# Minibinder design against a Strongyloides translocase subunit

The target is a mitochondrial import inner membrane translocase subunit from Strongyloides, possibly a single domain of it.

Target sequence: MESMLDLEELKKLSPDQQKQVLASVQQQAVLQQASTLITDLSEKCTTACIKSPGESLVKSEQQCLTRCMDRYMESWNYVSQVLQSRIMPKNSSSYGDLSGGSTFS

Starting binder sequence: SEEEEKFRAEILKFHFDYLLKKAEEAKENGKLTEEAKKQLAELMELFAVKIEKAGDNYGEIIEKLIEFMAKVFEIMNQ

Predicted structure:
Amino acid sequence: MESMLDLEELKKLSPDQQKQVLASVQQQAVLQQASTLITDLSEKCTTACIKSPGESLVKSEQQCLTRCMDRYMESWNYVSQVLQSRIMPKNSSSYGDLSGGSTFS
Amino acid sequence: SEEEEKFRAEILKFHFDYLLKKAEEAKENGKLTEEAKKQLAELMELFAVKIEKAGDNYGEIIEKLIEFMAKVFEIMNQ
Repeated sequence: MESMLDLEELKKLSPDQQKQVLASVQQQAVLQQASTLITDLSEKCTTACIKSPGESLVKSEQQCLTRCMDRYMESWNYVSQVLQSRIMPKNSSSYGDLSGGSTFS
Repeated sequence: SEEEEKFRAEILKFHFDYLLKKAEEAKENGKLTEEAKKQLAELMELFAVKIEKAGDNYGEIIEKLIEFMAKVFEIMNQ
């Protein structure tokens, strides 16, 4: 469900209400980018760890997936911290590039 | 095929369980606000309902797993 926001209705809102609506739209975009990242993480870890699909995950596959998840979670947390410390002052102009929040690999 | 989707759902559930374990560790270490703790509890109740409703529809289970992992991730990064 993308934005149901009509630009004419946005213009009728107070400045504070406009900020709240735009923050909600930005939150939805962040959620969609997080979903994309998580999907990419799962696919990369599956490709690295699962060579022969079976009925269930065996222990060695589970351990491989855990190590893969650990590496990606550390990278993601670090990138998120750096972006939060650097981007917040210019965040109002960057909403069109929220998809760029994905890691560089 | 349905068998391939079922295995992919199992892999995603393993990832989801991993993320939930990290969220529980953050809660125990005092890294979550009271609002984040409340949001997580409410989210897990909703997840249980959505997964039960999905039944054996592994395509829908995969979709819900991805959706709810993203929501947990957002809550942890508030």

All structures and binding changes described here were computed, and none was measured in the lab.

## Round 1: I62H

I62H, in the binder's third helix, was predicted to strengthen binding greatly and was kept. Ile62 had made no lasting contact, and histidine only grazed the target's Ile38, Thr39 and Ser42. The binder also shifted: its Ile11, Leu65 and Ile66 gained contacts with the target's Ile50, Ile38 and Ala34, respectively, while its Ala70 left Ala34 and Ser35. The benefit may have come more from this reseating than from the histidine's own contacts.

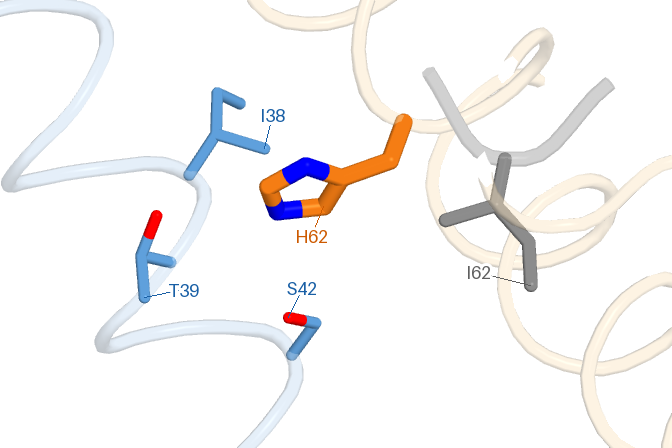
I62H beside the target's Ile38, Thr39 and Ser42, with the old side chain in gray, the new one in orange and target residues in blue. These views use one predicted model apiece and draw its polar contacts as dashes; the discussion ignores those that don't recur across predictions.

## Round 2: F7L and H15F

F7L and H15F, both in the first helix, ranked far lower than the best design so far and were dropped. The binder's Phe7 had lain against the target's loop, at Ile50 and Pro53 through Leu57, while His15 met the target's Ser42 and Met69. The edited binder could not be placed reliably, leaving it unclear whether the smaller leucine, the bulkier phenylalanine or both were responsible.

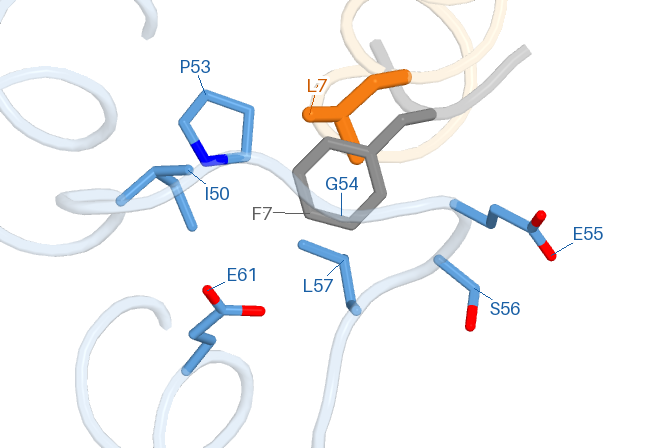
F7L with the target's Ile50, Pro53 through Leu57, and Glu61.

## Round 3: L65I

L65I was predicted to be tolerated but brought no gain, so leucine stayed. At this position in the binder's third helix, both side chains rested against the target's Ile38. They share size and hydrophobicity, and the contact seemed indifferent to their branching.

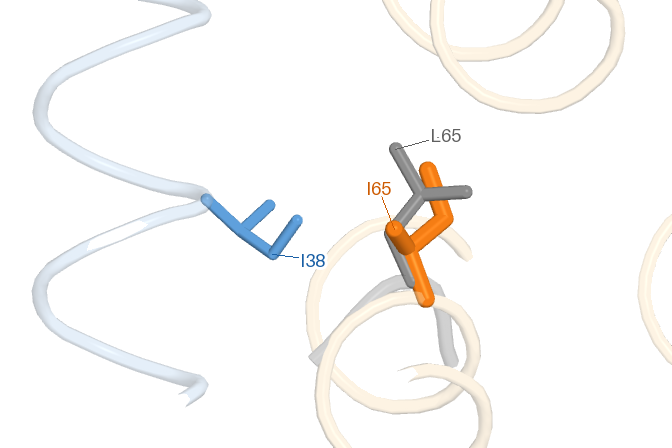
L65I next to the target's Ile38.

## Round 4: N29T

With N29T the ranking hardly moved, and the edit was not adopted. Neither asparagine nor threonine, at the end of the binder's first helix, engaged the target consistently, which probably explains the lack of effect.

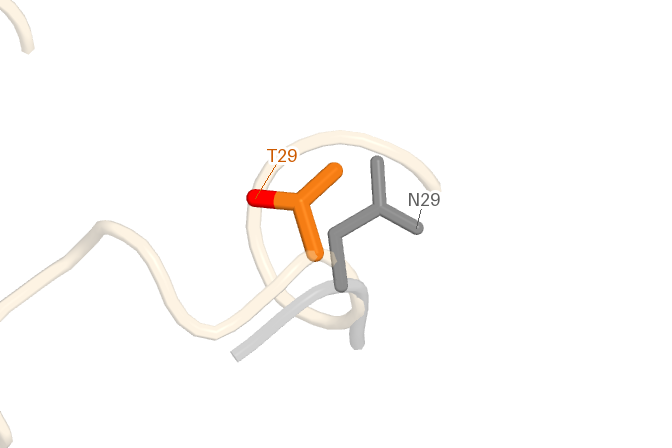
N29T, with no target residue near enough to be drawn.

## Round 5: I66H

I66H was predicted to be severely damaging and was rejected. Ile66, in the binder's third helix, had covered the target's Ala34, Ser35 and Ile38. Histidine stayed against Ile38 and hydrogen-bonded to Ser35 but lost Ala34; elsewhere, the binder's His15 reached the target's Leu41. The new hydrogen bond apparently could not make up for putting a polar ring on a largely hydrophobic patch.

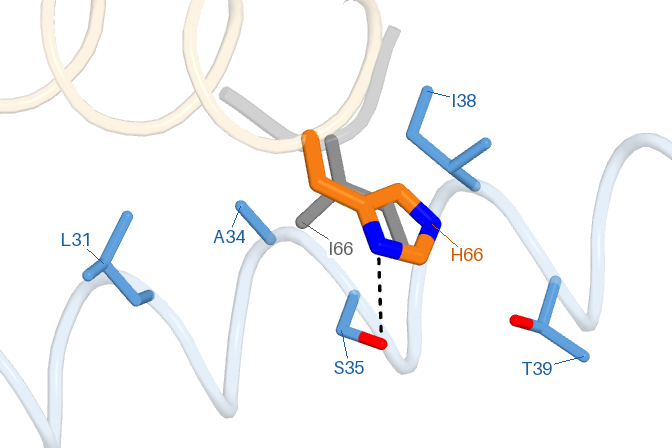
I66H among the target's Leu31, Ala34, Ser35, Ile38 and Thr39.

## Round 6: F7V

F7V was predicted to weaken binding sharply, so phenylalanine remained. The binder's ring had spanned the target's Ile50 and the Pro53 to Leu57 stretch, and with valine no dependable binding arrangement emerged. Valine is hydrophobic too, but probably too short to cover this loop. Losing the ring alone was enough for a drop as large in kind as that of round 2.

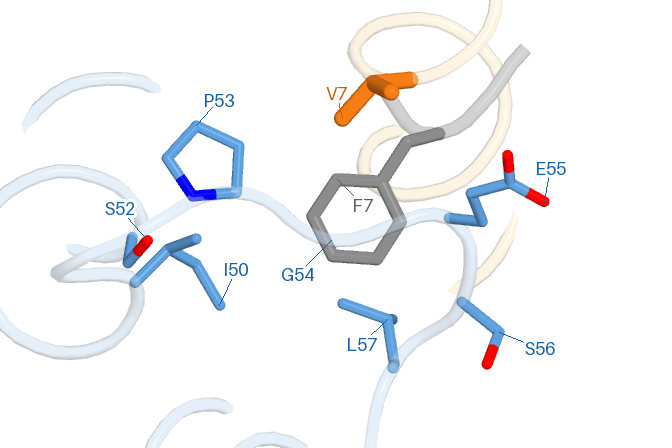
F7V against the target's Ile50 and Ser52 through Leu57.

## Round 7: I11N and H62N

Together, I11N and H62N ranked far lower and were discarded. Ile11, in the binder's first helix, had nestled against the target's Ile50 and Leu57, while His62 brushed Ile38, Thr39 and Ser42. The variant's position on the target was uncertain. A polar amide would suit the hydrophobic site at position 11 poorly, but the histidine from round 1 was removed too, so the effects could not be separated.

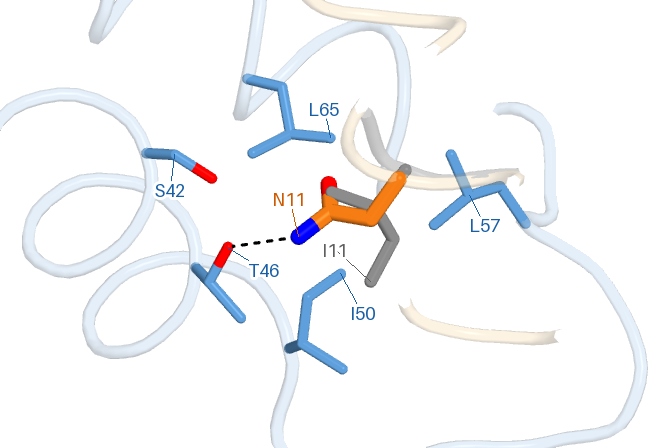
I11N with the target's Ser42, Thr46, Ile50, Leu57 and Leu65.

## Round 8: F73Y

F73Y left predicted binding essentially unchanged and was not carried forward. Phe73, late in the binder's third helix, had leaned on the target's Val30 and Trp76. Tyrosine preserved those contacts and added Ser80, suggesting room for a hydroxyl but little reward for it.

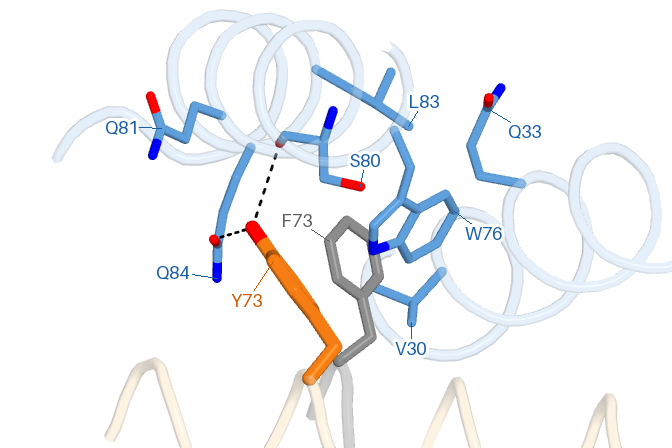
F73Y near the target's Val30, Gln33, Trp76 and Ser80.

## Round 9: F7M and L65M

The pairing of F7M and L65M was predicted to be highly damaging and was set aside. Methionine at binder position 7 retained part of the target's loop but lost Ile50 and Glu55, and at position 65 it no longer held the target's Ile38. The binder moved, and its Ile66 lost the target's Ala34. Flexible chains may have fitted both sites less snugly, though neither edit could be blamed individually.

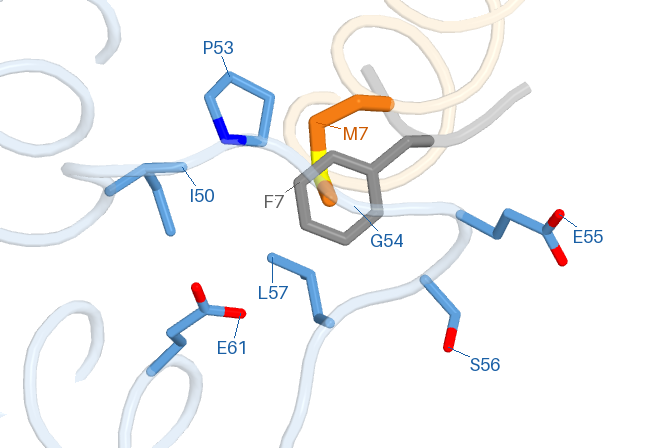
F7M alongside the target's Ile50, Pro53 through Leu57, and Glu61.

## Round 10: F14L

F14L ranked much lower than the best design so far and was not kept. Phe14, in the binder's first helix, had bridged the target's loop residue Leu57 and its helical Gln62, Leu65 and Met69. Leucine reached only Gln62 and Leu65. The binder's Ile11 and His15 picked up the target's Leu65 and Leu41, respectively, but this apparently did not replace the ring's broad coverage.

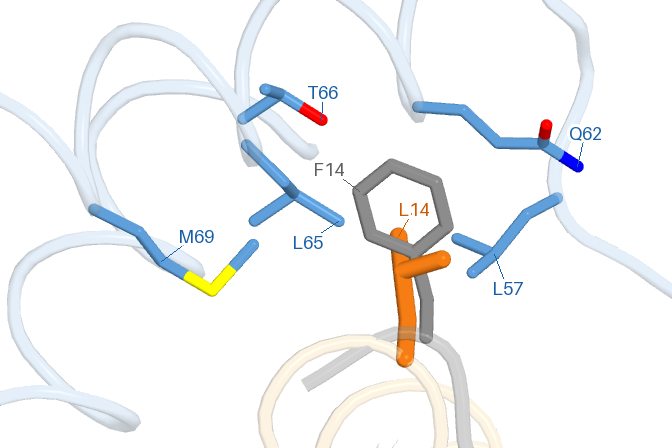
F14L facing the target's Leu57, Gln62, Leu65, Thr66 and Met69.

## Round 11: E4D and F73S

E4D with F73S was predicted to be tolerated, without an improvement, and neither was retained. Near the binder's N-terminus, Glu4 had no persistent partner, and aspartate just skimmed the target's Pro53. Serine at position 73 gave up the target's Trp76 and only grazed Val30, while the binder's Ile11 lost the target's Ile50. Unless the edits offset each other, the ring at position 73 contributed little.

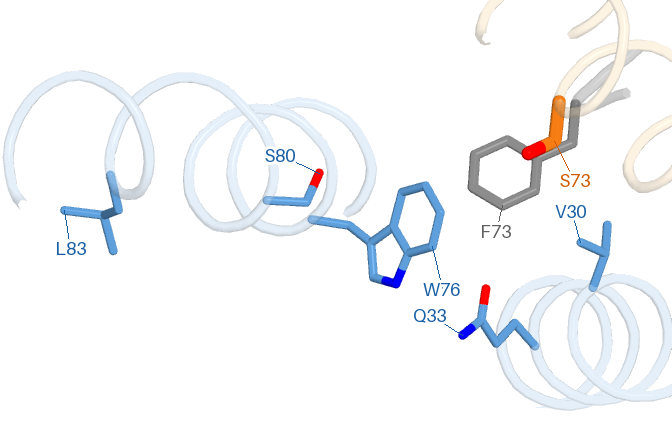
F73S near the target's Val30, Gln33, Trp76, Ser80 and Leu83.

## Round 12: F7Q and Y18R

F7Q plus Y18R was predicted to weaken binding greatly, and both were dropped. Besides removing the binder's loop-covering Phe7, this replaced Tyr18 in the same helix. That tyrosine had lain against the target's Met69, Asp70 and Met73, hydrogen-bonding to Asp70 and to the backbone of Met69 and Asp70. Arginine could in principle pair with aspartate, but no reliable complex was obtained. Losing Phe7 might have been sufficient, so arginine's own effect stayed unknown.

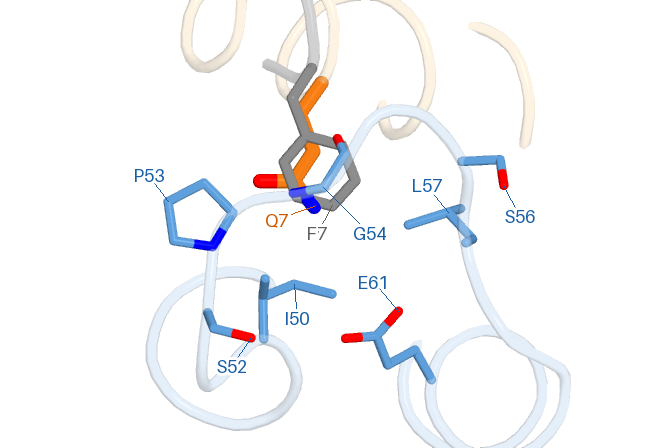
F7Q with the target's Ile50, Pro53, Gly54, Ser56 and Leu57.

## Round 13: L12A and Y18H

L12A and Y18H, both in the first helix, ranked far lower and were rejected. The binder's Leu12 had only brushed the target's Ser42, whereas Tyr18 supplied packing and hydrogen bonds around the target's Asp70. The variant had no well-defined placement. Histidine's shorter reach was a plausible cause, although trimming the leucine could also have mattered.

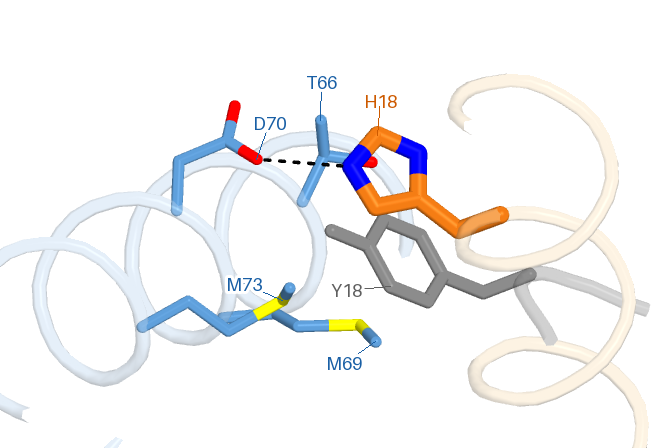
Y18H opposite the target's Thr66, Met69, Asp70 and Met73.

## Round 14: H15I and M76L

H15I with M76L was predicted to be advantageous, and the pair joined I62H in the best design so far. Isoleucine at binder position 15 met the target's Ser42 and Met69, as histidine had. Near the end of the third helix, leucine lost Met76's faint contact with the target's Gln84, and the binder's Ile11 also lost the target's Ile50. The contacts alone did not explain the gain. An aliphatic side chain may suit the target's Met69 better than histidine, but neither edit was tested alone.

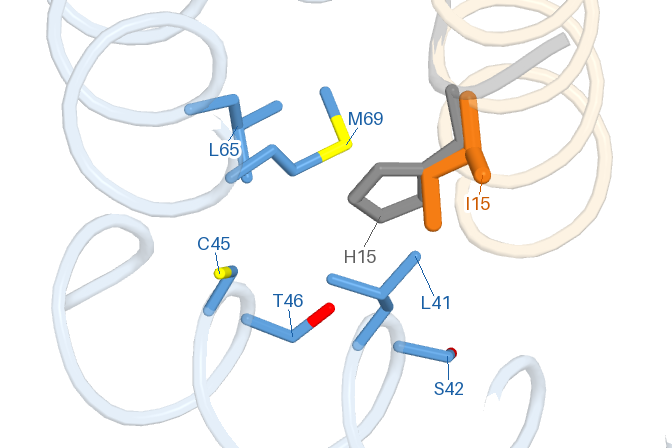
H15I among the target's Leu41, Ser42, Cys45, Thr46, Leu65 and Met69.

## Round 15: L76Y

L76Y ranked about level with the best design so far, so leucine stayed. The binder's Leu76 had been clear of the target, and tyrosine made only glancing contact with Gln84. The binder's His62 also gained a hydrogen bond to the target's Thr39, without evident benefit. Position 76 seemed peripheral.

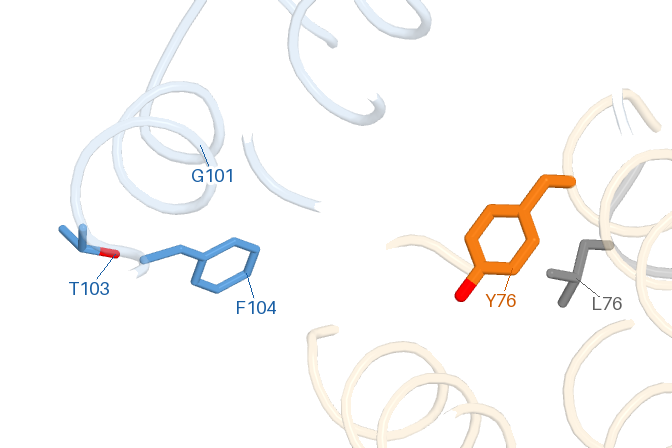
L76Y near the target's Gly101, Thr103 and Phe104.

## Round 16: A26I and A41N

A26I and A41N together were predicted to be neutral and were not taken up. Ala26, in the binder's first helix, had lightly touched the target's Phe104, and isoleucine did not keep that contact. Position 41, in the second helix, stayed out of the interface with either residue. Both sites probably lay too far out to matter much.

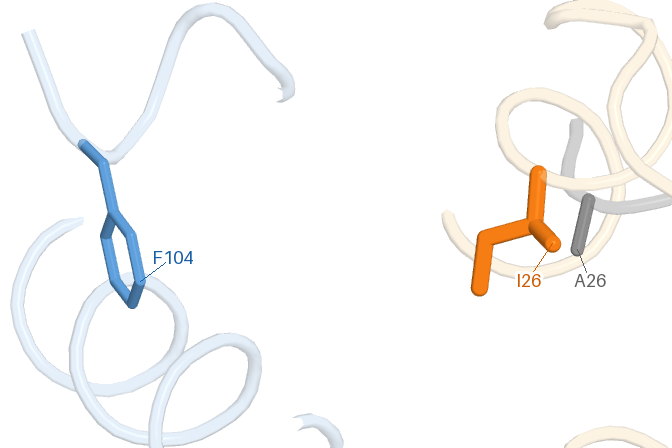
A26I with the target's Phe104.

## Round 17: I11A

I11A was predicted to be very damaging and was discarded. The binder's Ile11 had rested on the target's Leu57, and with alanine the complex could not be modelled with confidence. A methyl group probably left this hydrophobic site underfilled, consistent with the result of round 7.

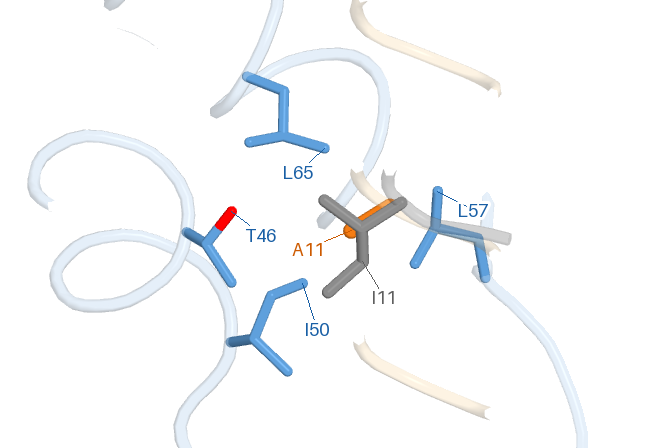
I11A beside the target's Thr46, Ile50, Leu57 and Leu65.

## Round 18: Y18W

Y18W ranked far lower, and tyrosine was retained. Tryptophan still met the target's Met69 and Met73 but lost Thr66 and the hydrogen bonds to Asp70 and the nearby backbone. The binder shifted, and its Phe73 left the target's Gln33. Aromatic bulk alone seemed insufficient: like the earlier arginine and histidine, tryptophan lacks tyrosine's hydroxyl at the tip of a ring.

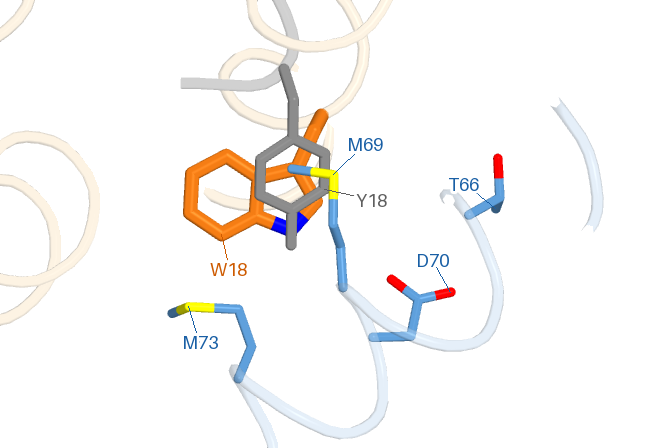
Y18W against the target's Thr66, Met69, Asp70 and Met73.

## The best design

The best design came from round 14 and carried H15I, I62H and M76L. It ranked far higher than the starting binder, with a confidently predicted interface.

Final binder sequence: SEEEEKFRAEILKFIFDYLLKKAEEAKENGKLTEEAKKQLAELMELFAVKIEKAGDNYGEIHEKLIEFMAKVFEILNQ

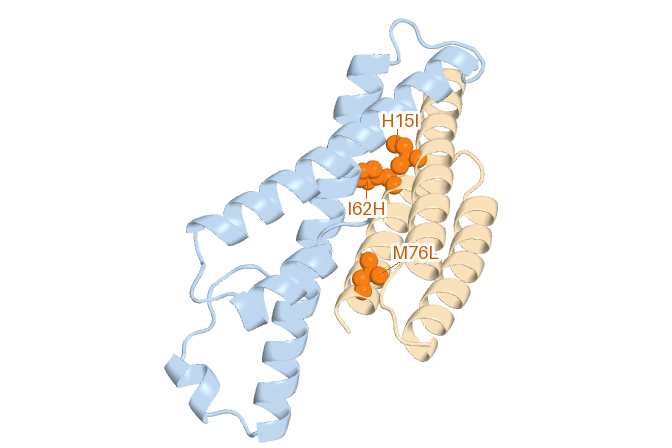
The final complex, with the target in pale blue, the binder in pale orange and side chains that differ from the start as orange spheres.

## What the predictions favor

Along the binder's first helix, the predictions favor phenylalanine at position 7 over the target's Ile50 to Leu57 loop, a substantial hydrophobe such as Ile11 against Leu57, and phenylalanine at position 14 between Leu57 and Met69. At position 18 they favor tyrosine, which combines packing with hydrogen bonds around the target's Asp70. Isoleucine at position 15 looks suitable, though its benefit was not isolated. The binder's Glu10 hydrogen-bonded to the target's Leu57 backbone and its Lys22 formed a salt bridge with the target's Asp70, but neither was varied.

On the third helix, they favor hydrophobic side chains around the target's Ile38: leucine or isoleucine at binder position 65, isoleucine at 66, and the untested Met69. Histidine is favored over isoleucine at position 62, despite its light contacts. Binder positions 4, 26, 29, 41, 73 and 76 appeared permissive for the edits tried.

The changes to avoid are shrinking binder residues 7, 11 or 14, replacing Tyr18, and trading the hydrophobic fit of Ile66 for a polar contact.